# Contacts of a nanobody with the helical, acidic face of a RelE/ParE-family toxin

## The surface covered by the binder

The target was a type II toxin-antitoxin system toxin of the RelE/ParE family from Flavobacterium; the sequence used may be one domain of it. The binder covered a face made mostly of helices, with one strand at its edge. Two kinds of chemistry were mixed there. Target residues W5, Y13, Y17, L26, L37 and I40 offered aromatic and greasy surface, while E10, E18, E30, D33 and D41 scattered negative charge among them.

Target sequence: MEVIWTEKAEKTYSKNYEYLVENWSLTIAEKFDEEVLKTIDIISKNPHLGLYNRDFDFSSILVVKQITLFYTVVGGKILLLLFHDNRQKEVKDLF

The binder was a nanobody, a single antibody domain that reaches its target mainly through three loops. Its residues are numbered sequentially along the chain, not by an antibody scheme.

Starting binder sequence: QVQLQESGGGLVQPGGSLRLSCAASGTIISSFKMGWYRQAPGKERELVASIFKDGKTVYAESVEGRFTISRDNVKNTLYLQMNSLKPEDTAMYYCRDFRSQSWGQGTQVTVSS

This is the structural model for those sequences.
């Protein structure tokens, strides 16, 4: 299934990666990036693996313990919505 | 439809320099993160350098100060200038487009006397 990055997904991915480089290490940032790749591959093959939220019509899946990927399926494609830092505001406040 | 073609590898003596190129089509290299990775025989692929949309760069500690990532947005080409090459820099070098998750086929760099 085709995967499309929204602008918000791109910005939140980059923000999380840069945070890990600046505050932890390049090694940890690269591990996060590896998990992003694995997660995108998994949902591209099994888009229903994420936790579906019917109130907001999106799915979520953990990338790493601290970061959740939100996505939706539209027109037979997967739309990446954002990479959320789980220590931040509730998801409903971001939409 | 994203195609990445690396070039510029070769055999070079320790202390020498090479400039790698990655010609891209089907993507705009300045629109998202791009990177160079390398893989030596029997080792995992590792990050060498990346450049973000805003031009910020990140380097592996082993190459910082010796390698420079850059791009030419007119030619849609990513570069890696490699100076002061060492035998441990011997590897296949790959260009990566993060948006499409695409990789090139690689270009071999061999540093040997």
């Amino acid at each position: 299934m085709e995967v499309i990055w929204t602008e918000k997904a791109e910005k939140t991915y980059s923000k999380n990666y840069e945070y890990l480089v600046e505050n932890w290490s390049l090694t940890i940032a690269e591990k996060f990036d590896e998990e992003v790749l694995k997660t995108i591959d998994i949902i591209s093959k099994n888009p229903h693996l994420g936790l579906y939220n019917r109130d907001f019509d999106f799915s979520s899946i953990l990338v790493v313990k601290q970061i959740t990927l939100f996505y939706t399926v539209v027109g037979g494609k997967i739309l990446l919505l954002l990479f959320h830092d789980n220590r931040q505001k509730e998801v409903k406040d971001l939409f | 439809q994203v195609q990445l073609q690396e070039s510029g590898g070769g055999l070079v003596q320790p202390g020498g320099s090479l400039r790698l190129s990655c010609a891209a089509s089907g993507t705009i290299i300045s629109s998202f993160k791009m990177g160079w990775y390398r893989q030596a025989p029997g080792k995992e692929r590792e990050l060498v350098a990346s450049i973000f949309k805003d031009g910020k760069t990140v380097y592996a500690e082993s190459v910082e100060g010796r390698f420079t990532i850059s791009r030419d947005n007119v030619k849609n080409t990513l570069y890696l200038q490699m100076n002061s090459l060492k035998p441990e820099d011997t590897a296949m070098y790959y260009c990566r487009d993060f948006r499409s998750q695409s990789w090139g086929q690689g270009t071999q760099v061999t540093v040997s006397s």

In the starting model, the binder's first loop placed F32 against W5, E10 and Y13, with K33 beside it. The second loop set F52 on Y17 and E18. In the third, R96 and R99 formed salt bridges with D33 and E10, and Q101 packed on L37. Framework residues Y37 and L47 reached E30, L47 also covering L26. All structures and binding effects described here were computed; none was measured.

## The first-loop lysine, facing Y13 and Y17

Trial 1 combined K33N + F98I. In the starting design, binder K33 hydrogen-bonded to target Y13 and packed on Y13 and Y17, while F98, in the third loop, made only light contact with Y13 and D33. The predicted effect was negative, and the starting design remained the running best. The model gave no dependable placement for either new side chain. Asparagine is shorter than lysine and uncharged, which may have weakened the hold on this acidic, aromatic patch, but the pair cannot be separated.

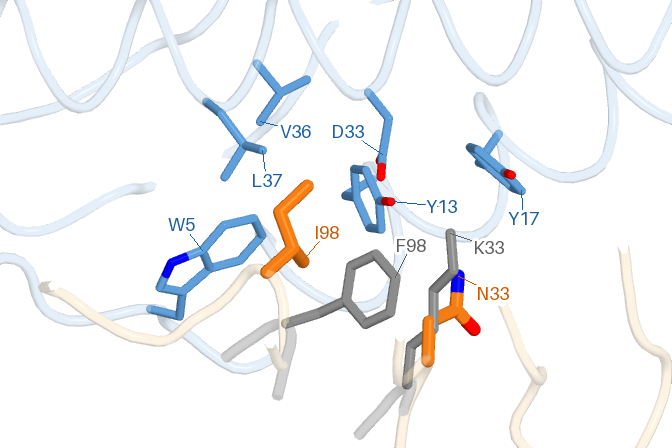
K33N and F98I, with the old side chains in gray, the new ones in orange and target residues including Y13, Y17, D33 and L37 in blue. Only one of the repeated predictions is pictured each time, with dashes for its possible hydrogen bonds; the text follows the consensus of the predictions, so the two can differ.

Trial 2 made a single change at the same lysine, K33→S, again replacing a residue that bonded to Y13 and lay across Y13 and Y17. The predicted effect was strongly negative, so K33 was kept. No trustworthy pose emerged from which to read new contacts. The likely reason is size and charge: serine is too short to replace lysine's reach and carries no positive charge.

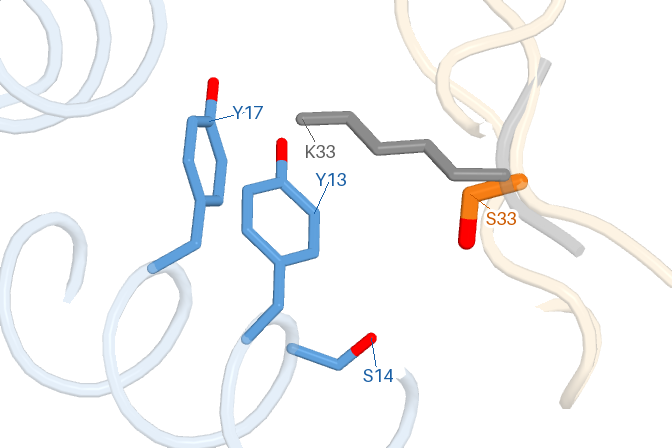
K33S laid onto the earlier design's pose, near target residues Y13, S14 and Y17.

## The second loop, over Y17 and L26

Trial 3 paired F52→Y with F98→Y. Binder F52 packed on target Y17 and E18; F98 still touched Y13 and D33 only lightly. The predicted effect was negative by a large margin, and neither change was carried forward. The variant's interface could not be modelled with confidence. Each change added a polar hydroxyl to a greasy ring, which may have suited these spots poorly, though the trial does not show which one mattered.

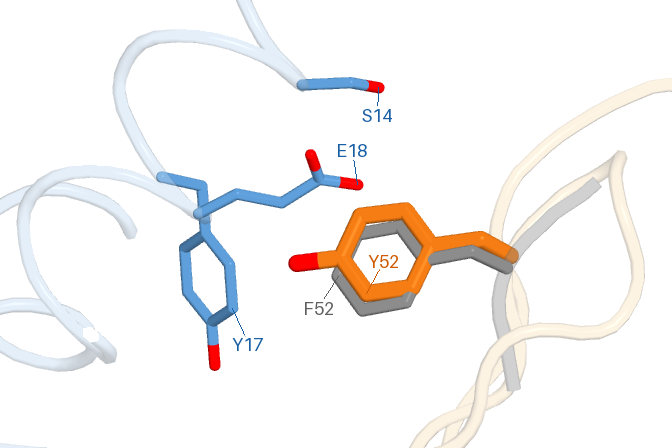
F52Y beside target residues S14, Y17 and E18.

Trial 4 tested V58→L, also in the second loop, where the valine only grazed target L26. A large negative effect was predicted, and V58 stayed. The new leucine had no reliable position in the model, so contacts do not explain the result. One possibility is that the slightly larger side chain was hard to fit.

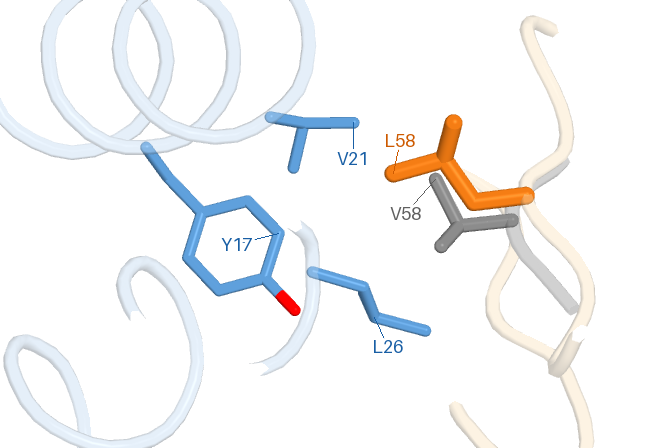
V58L near target residues Y17, V21 and L26.

## The third loop and the rim of the second

Trial 5 returned to position 98 alone, with F98→M. The phenylalanine it replaced had a light touch on Y13 and D33. No clear predicted effect appeared, and the running best was unchanged. M98 packed on Y13, D33 and L37, and binder K33 gained a hydrogen bond to Y17 and salt bridges with E30 and D33. Binder R96, however, lost its own salt bridge with D33, a loss that may have offset part of the gain.

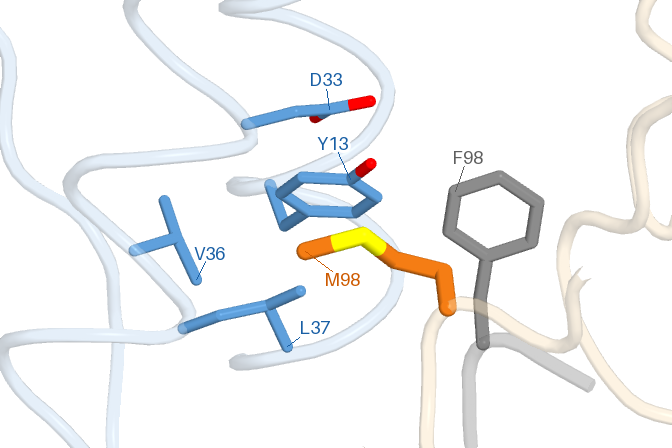
F98M among target residues Y13, D33, V36 and L37.

Trial 6 moved to the rim of the second loop with Y59→H. Y59 had only marginal contact with target L26. The predicted effect was negative, and the tyrosine was retained. H59 kept the same marginal contact, so the contacts do not account for the drop; histidine's greater polarity near a leucine is one possible factor.

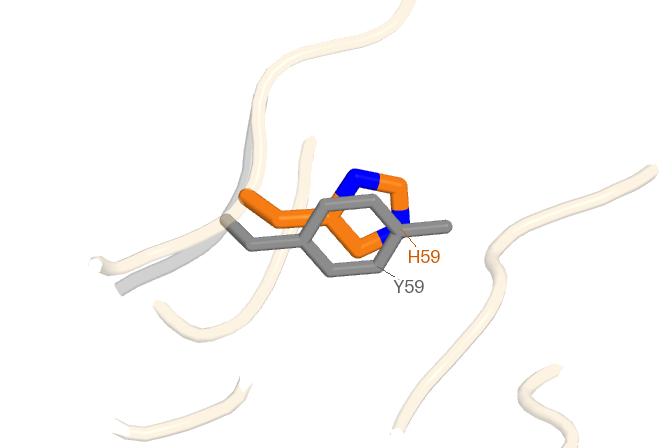
Y59H in the second loop, where no target residue lies close enough to be drawn.

Trial 7 put a greasy side chain at that position, Y59→I, in place of the tyrosine that brushed L26. The prediction showed essentially no change, and the running best stood. I59 had no lasting contact with the target. Tyrosine's slight touch therefore seemed dispensable.

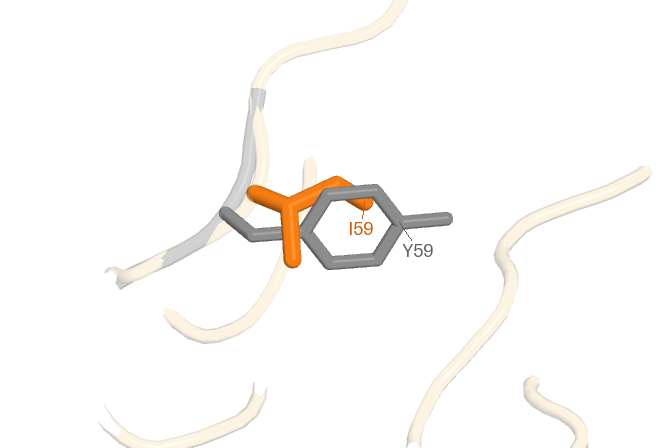
Y59I in the second loop, with no target residue near enough to be drawn.

Trial 8 changed R96→H in the third loop. R96 formed a salt bridge with target D33 and packed on L37. The predicted effect was close to neutral, and R96 was kept. H96 only skimmed L37, and F52 lost its packing on E18. Elsewhere, binder K33 took up a salt bridge with D33, K53 formed one with E10, and F98 packed on W5. These substitutes for the lost charge pair probably cushioned the change.

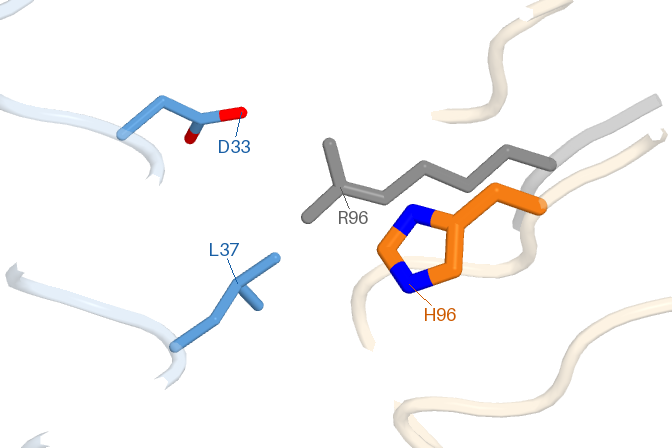
R96H near target residues D33 and L37.

Trial 9 tested F98→L, once more replacing the phenylalanine that lightly touched Y13 and D33. This time the predicted effect was positive, and the leucine design became the running best. L98 packed on Y13, D33 and L37, while K33 gained a hydrogen bond to Y17 and salt bridges with E30 and D33. In exchange, R96 let go of D33 and F52 of E18. A compact greasy side chain probably suited the surface around L37, but methionine had made much the same contacts, which therefore do not explain why leucine fared better.

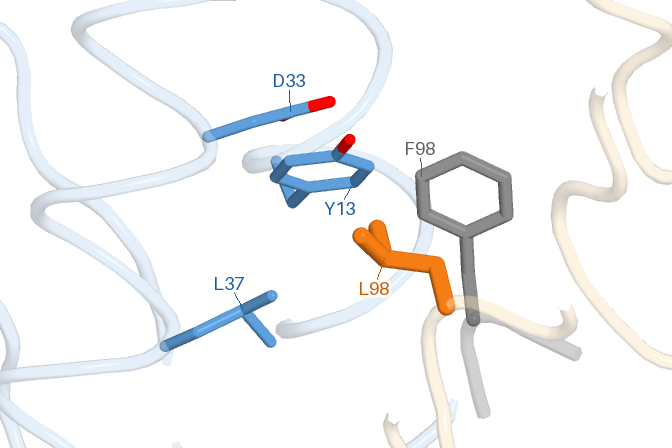
F98L with target residues Y13, D33 and L37.

## The first-loop aromatic, beside W5 and E10

Trial 10 enlarged a ring in the first loop, F32→W. In the running best, F32 packed on target W5, E10 and Y13. The predicted effect was negative, and F32 was kept. W32 still packed on W5 and E10 but no longer on Y13. The bulkier ring may simply have fitted less well.

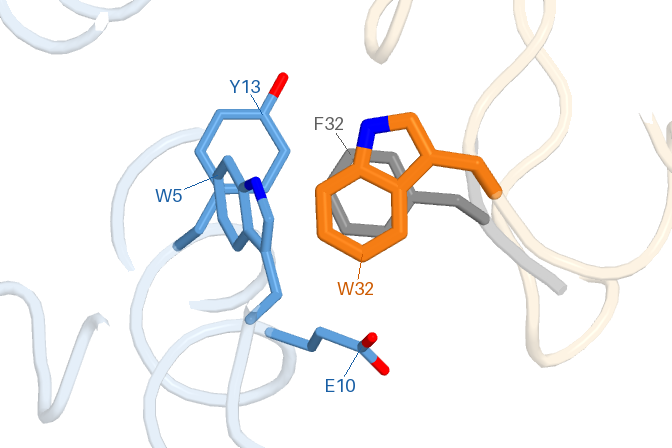
F32W against target residues W5, E10 and Y13.

Trial 11 joined S31→Y + F52→M. S31 lay at the fringe of E10, and F52 now packed on Y17 alone. Together the changes had a negative predicted effect and were dropped. Y31 found no steady partner on the target, and M52 stayed on Y17. V58 gained packing on L26, and L98 and R99 on W5, but K33 lost its hydrogen bond to Y17 and salt bridge with E30, and Y37 lost its bond to E30. Those polar losses on an acidic surface may have outweighed the added packing.

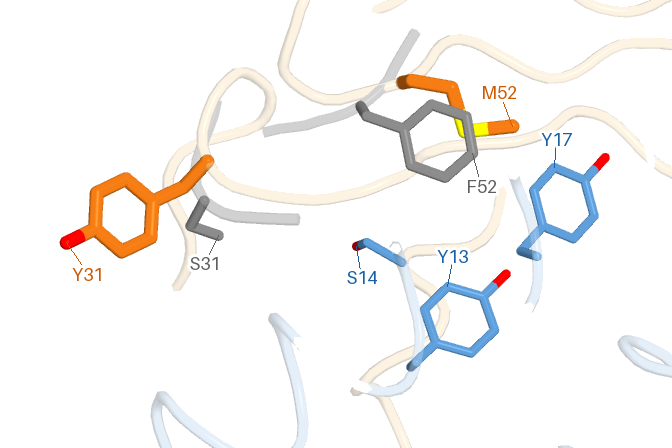
S31Y and F52M near target residues Y13, S14 and Y17.

Trial 12 coupled F52→I with R99→Y. F52 packed on Y17, and R99 held E10 through a salt bridge. The predicted effect was again negative, leaving the running best in place. I52 kept to Y17, while Y99 packed on W5 and E10 and hydrogen-bonded to E10. V58 gained packing on L26 and L98 on W5, but F32 shifted from W5 and E10 towards S14, and K33 lost its bond to Y13. Replacing a positive charge opposite E10 with a neutral ring may have contributed, though the two changes were not tested apart.

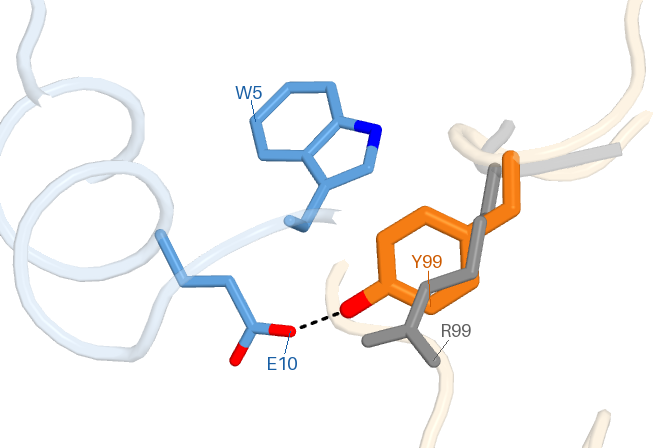
R99Y beside target residues W5 and E10.

Trial 13 brought in F32→D + R99→N, altering the ring that packed on W5, E10 and Y13 and the arginine paired with E10. The predicted effect was roughly nil, and neither change was adopted. D32 hydrogen-bonded to S14, and its backbone to E10, although its negative charge sat close to E10's. N99 also bonded to E10. K33 lost its bond to Y17 and its salt bridges with E30 and D33, while R96 recovered D33, F52 touched E18 again and V58 packed on L26. New polar contacts may have compensated for the losses, but the contacts do not settle the matter.

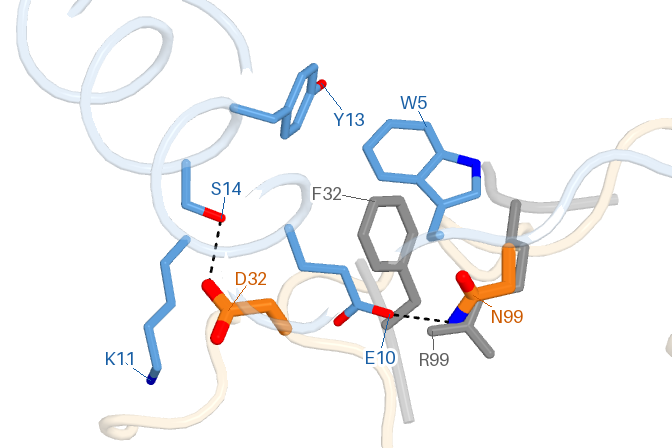
F32D and R99N around target residues W5, E10, K11, Y13 and S14.

## The third loop, from E10 to D41

Trial 14 combined R99→K + Q101→R. R99 formed its salt bridge with target E10, and Q101 packed on L37. The predicted effect was positive, and both changes entered the running best. K99 kept the salt bridge and packed on W5 and E10. R101 packed on L37 and I40 and formed a salt bridge with D41. V58 also settled on L26, though K33 lost its contacts with Y17. An added positive charge near D41 is a plausible contributor, but the pair shares the credit.

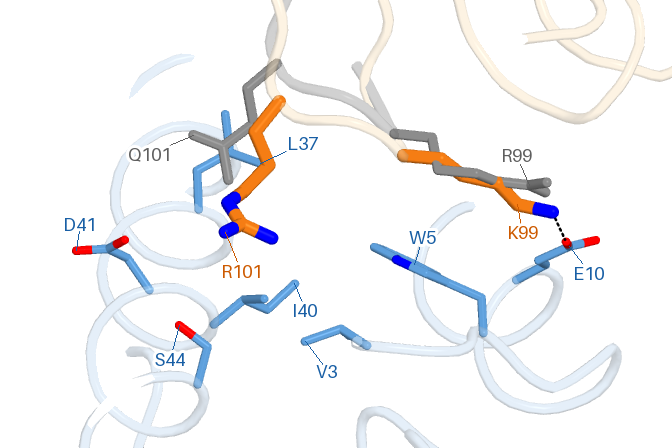
R99K and Q101R among target residues including W5, E10, L37, I40 and D41.

Trial 15 tried V58→M + R101→Y. V58 packed on L26; R101 covered L37 and I40 and paired with D41. The predicted effect was strongly negative, and the running best was retained. M58 moved onto Y17 and V21, and Y101 still covered L37 and I40 but lost D41. K33 regained packing on Y17. The missing charge pair may have hurt, as may the larger side chain at 58; the trial cannot divide the blame.

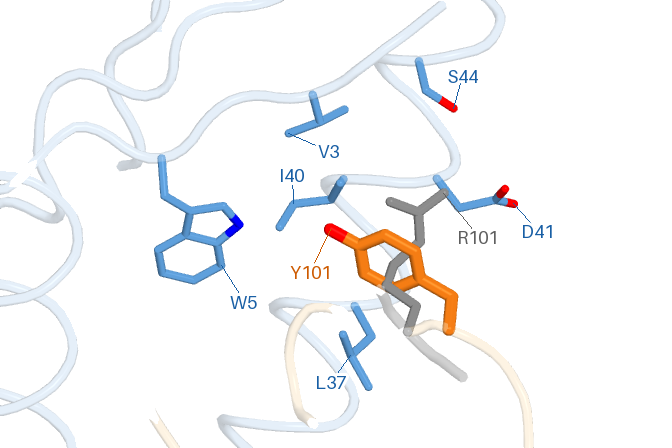
R101Y near target residues including W5, L37, I40 and D41.

## The outer side of the second loop

Trial 16 changed T57→I, at a second-loop position with no steady contact with the target. The predicted effect was positive, and the change was carried into the running best. I57 made no steady contact either. Any benefit was presumably indirect, and the contacts do not show how it arose.

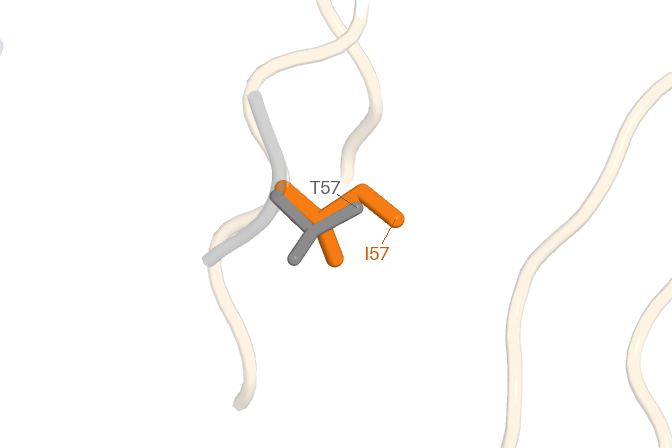
T57I in the second loop, with no target residue close enough to be drawn.

## The final interface

The best design carried F98L, R99K, Q101R and T57I, and its predicted improvement over the start was large.

Final binder sequence: QVQLQESGGGLVQPGGSLRLSCAASGTIISSFKMGWYRQAPGKERELVASIFKDGKIVYAESVEGRFTISRDNVKNTLYLQMNSLKPEDTAMYYCRDLKSRSWGQGTQVTVSS

Its interface was modelled with confidence. F32 packed on W5, E10 and Y13, and L98 on W5, Y13 and L37. K33 bonded to Y13 and paired with D33, as did R96. K53 and K99 paired with E10, and K56 with E18. R101 packed on L37 and I40, though its earlier salt bridge with D41 was no longer among the main contacts.

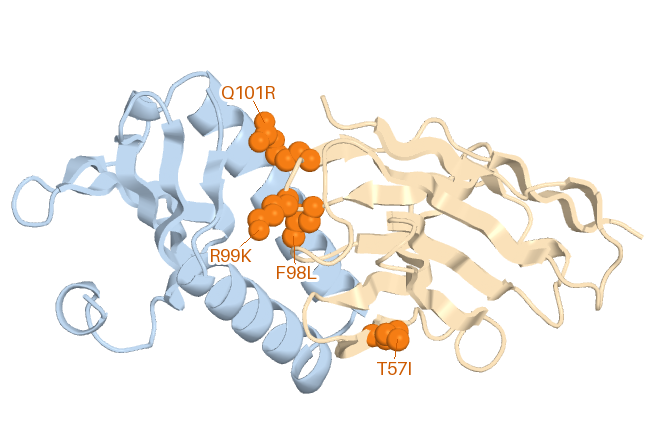
The whole final complex, with the target in pale blue, the binder in pale orange and the side chains that differ from the start as orange spheres.

## What this target wants from a binder

The predictions favored positive side chains set among greasy ones. At position 33, they favored a lysine that can reach Y13 and the nearby acids; serine was strongly disfavored, and asparagine fared poorly alongside another change. At 98, leucine was preferred, methionine matched phenylalanine, and isoleucine and tyrosine were seen only in losing pairs.

At 32, phenylalanine was favored over tryptophan against W5, E10 and Y13. Aspartate there, tested only with a change at 99, gave no clear loss, so the need for a ring remains uncertain. At 52, phenylalanine on Y17 was never bettered, but every alternative came with a second change.

Opposite E10, lysine at 99 was favored together with arginine at 101, which covered L37 and I40. Neither has been credited separately. R96 appeared replaceable, since histidine cost little when other lysines took up the acids.

The predictions advise against enlarging V58: leucine failed alone and methionine failed in a pair. Histidine at 59 was also disfavored, while isoleucine was tolerated. Isoleucine at 57 was favored, a reminder that a residue without direct contact can still matter.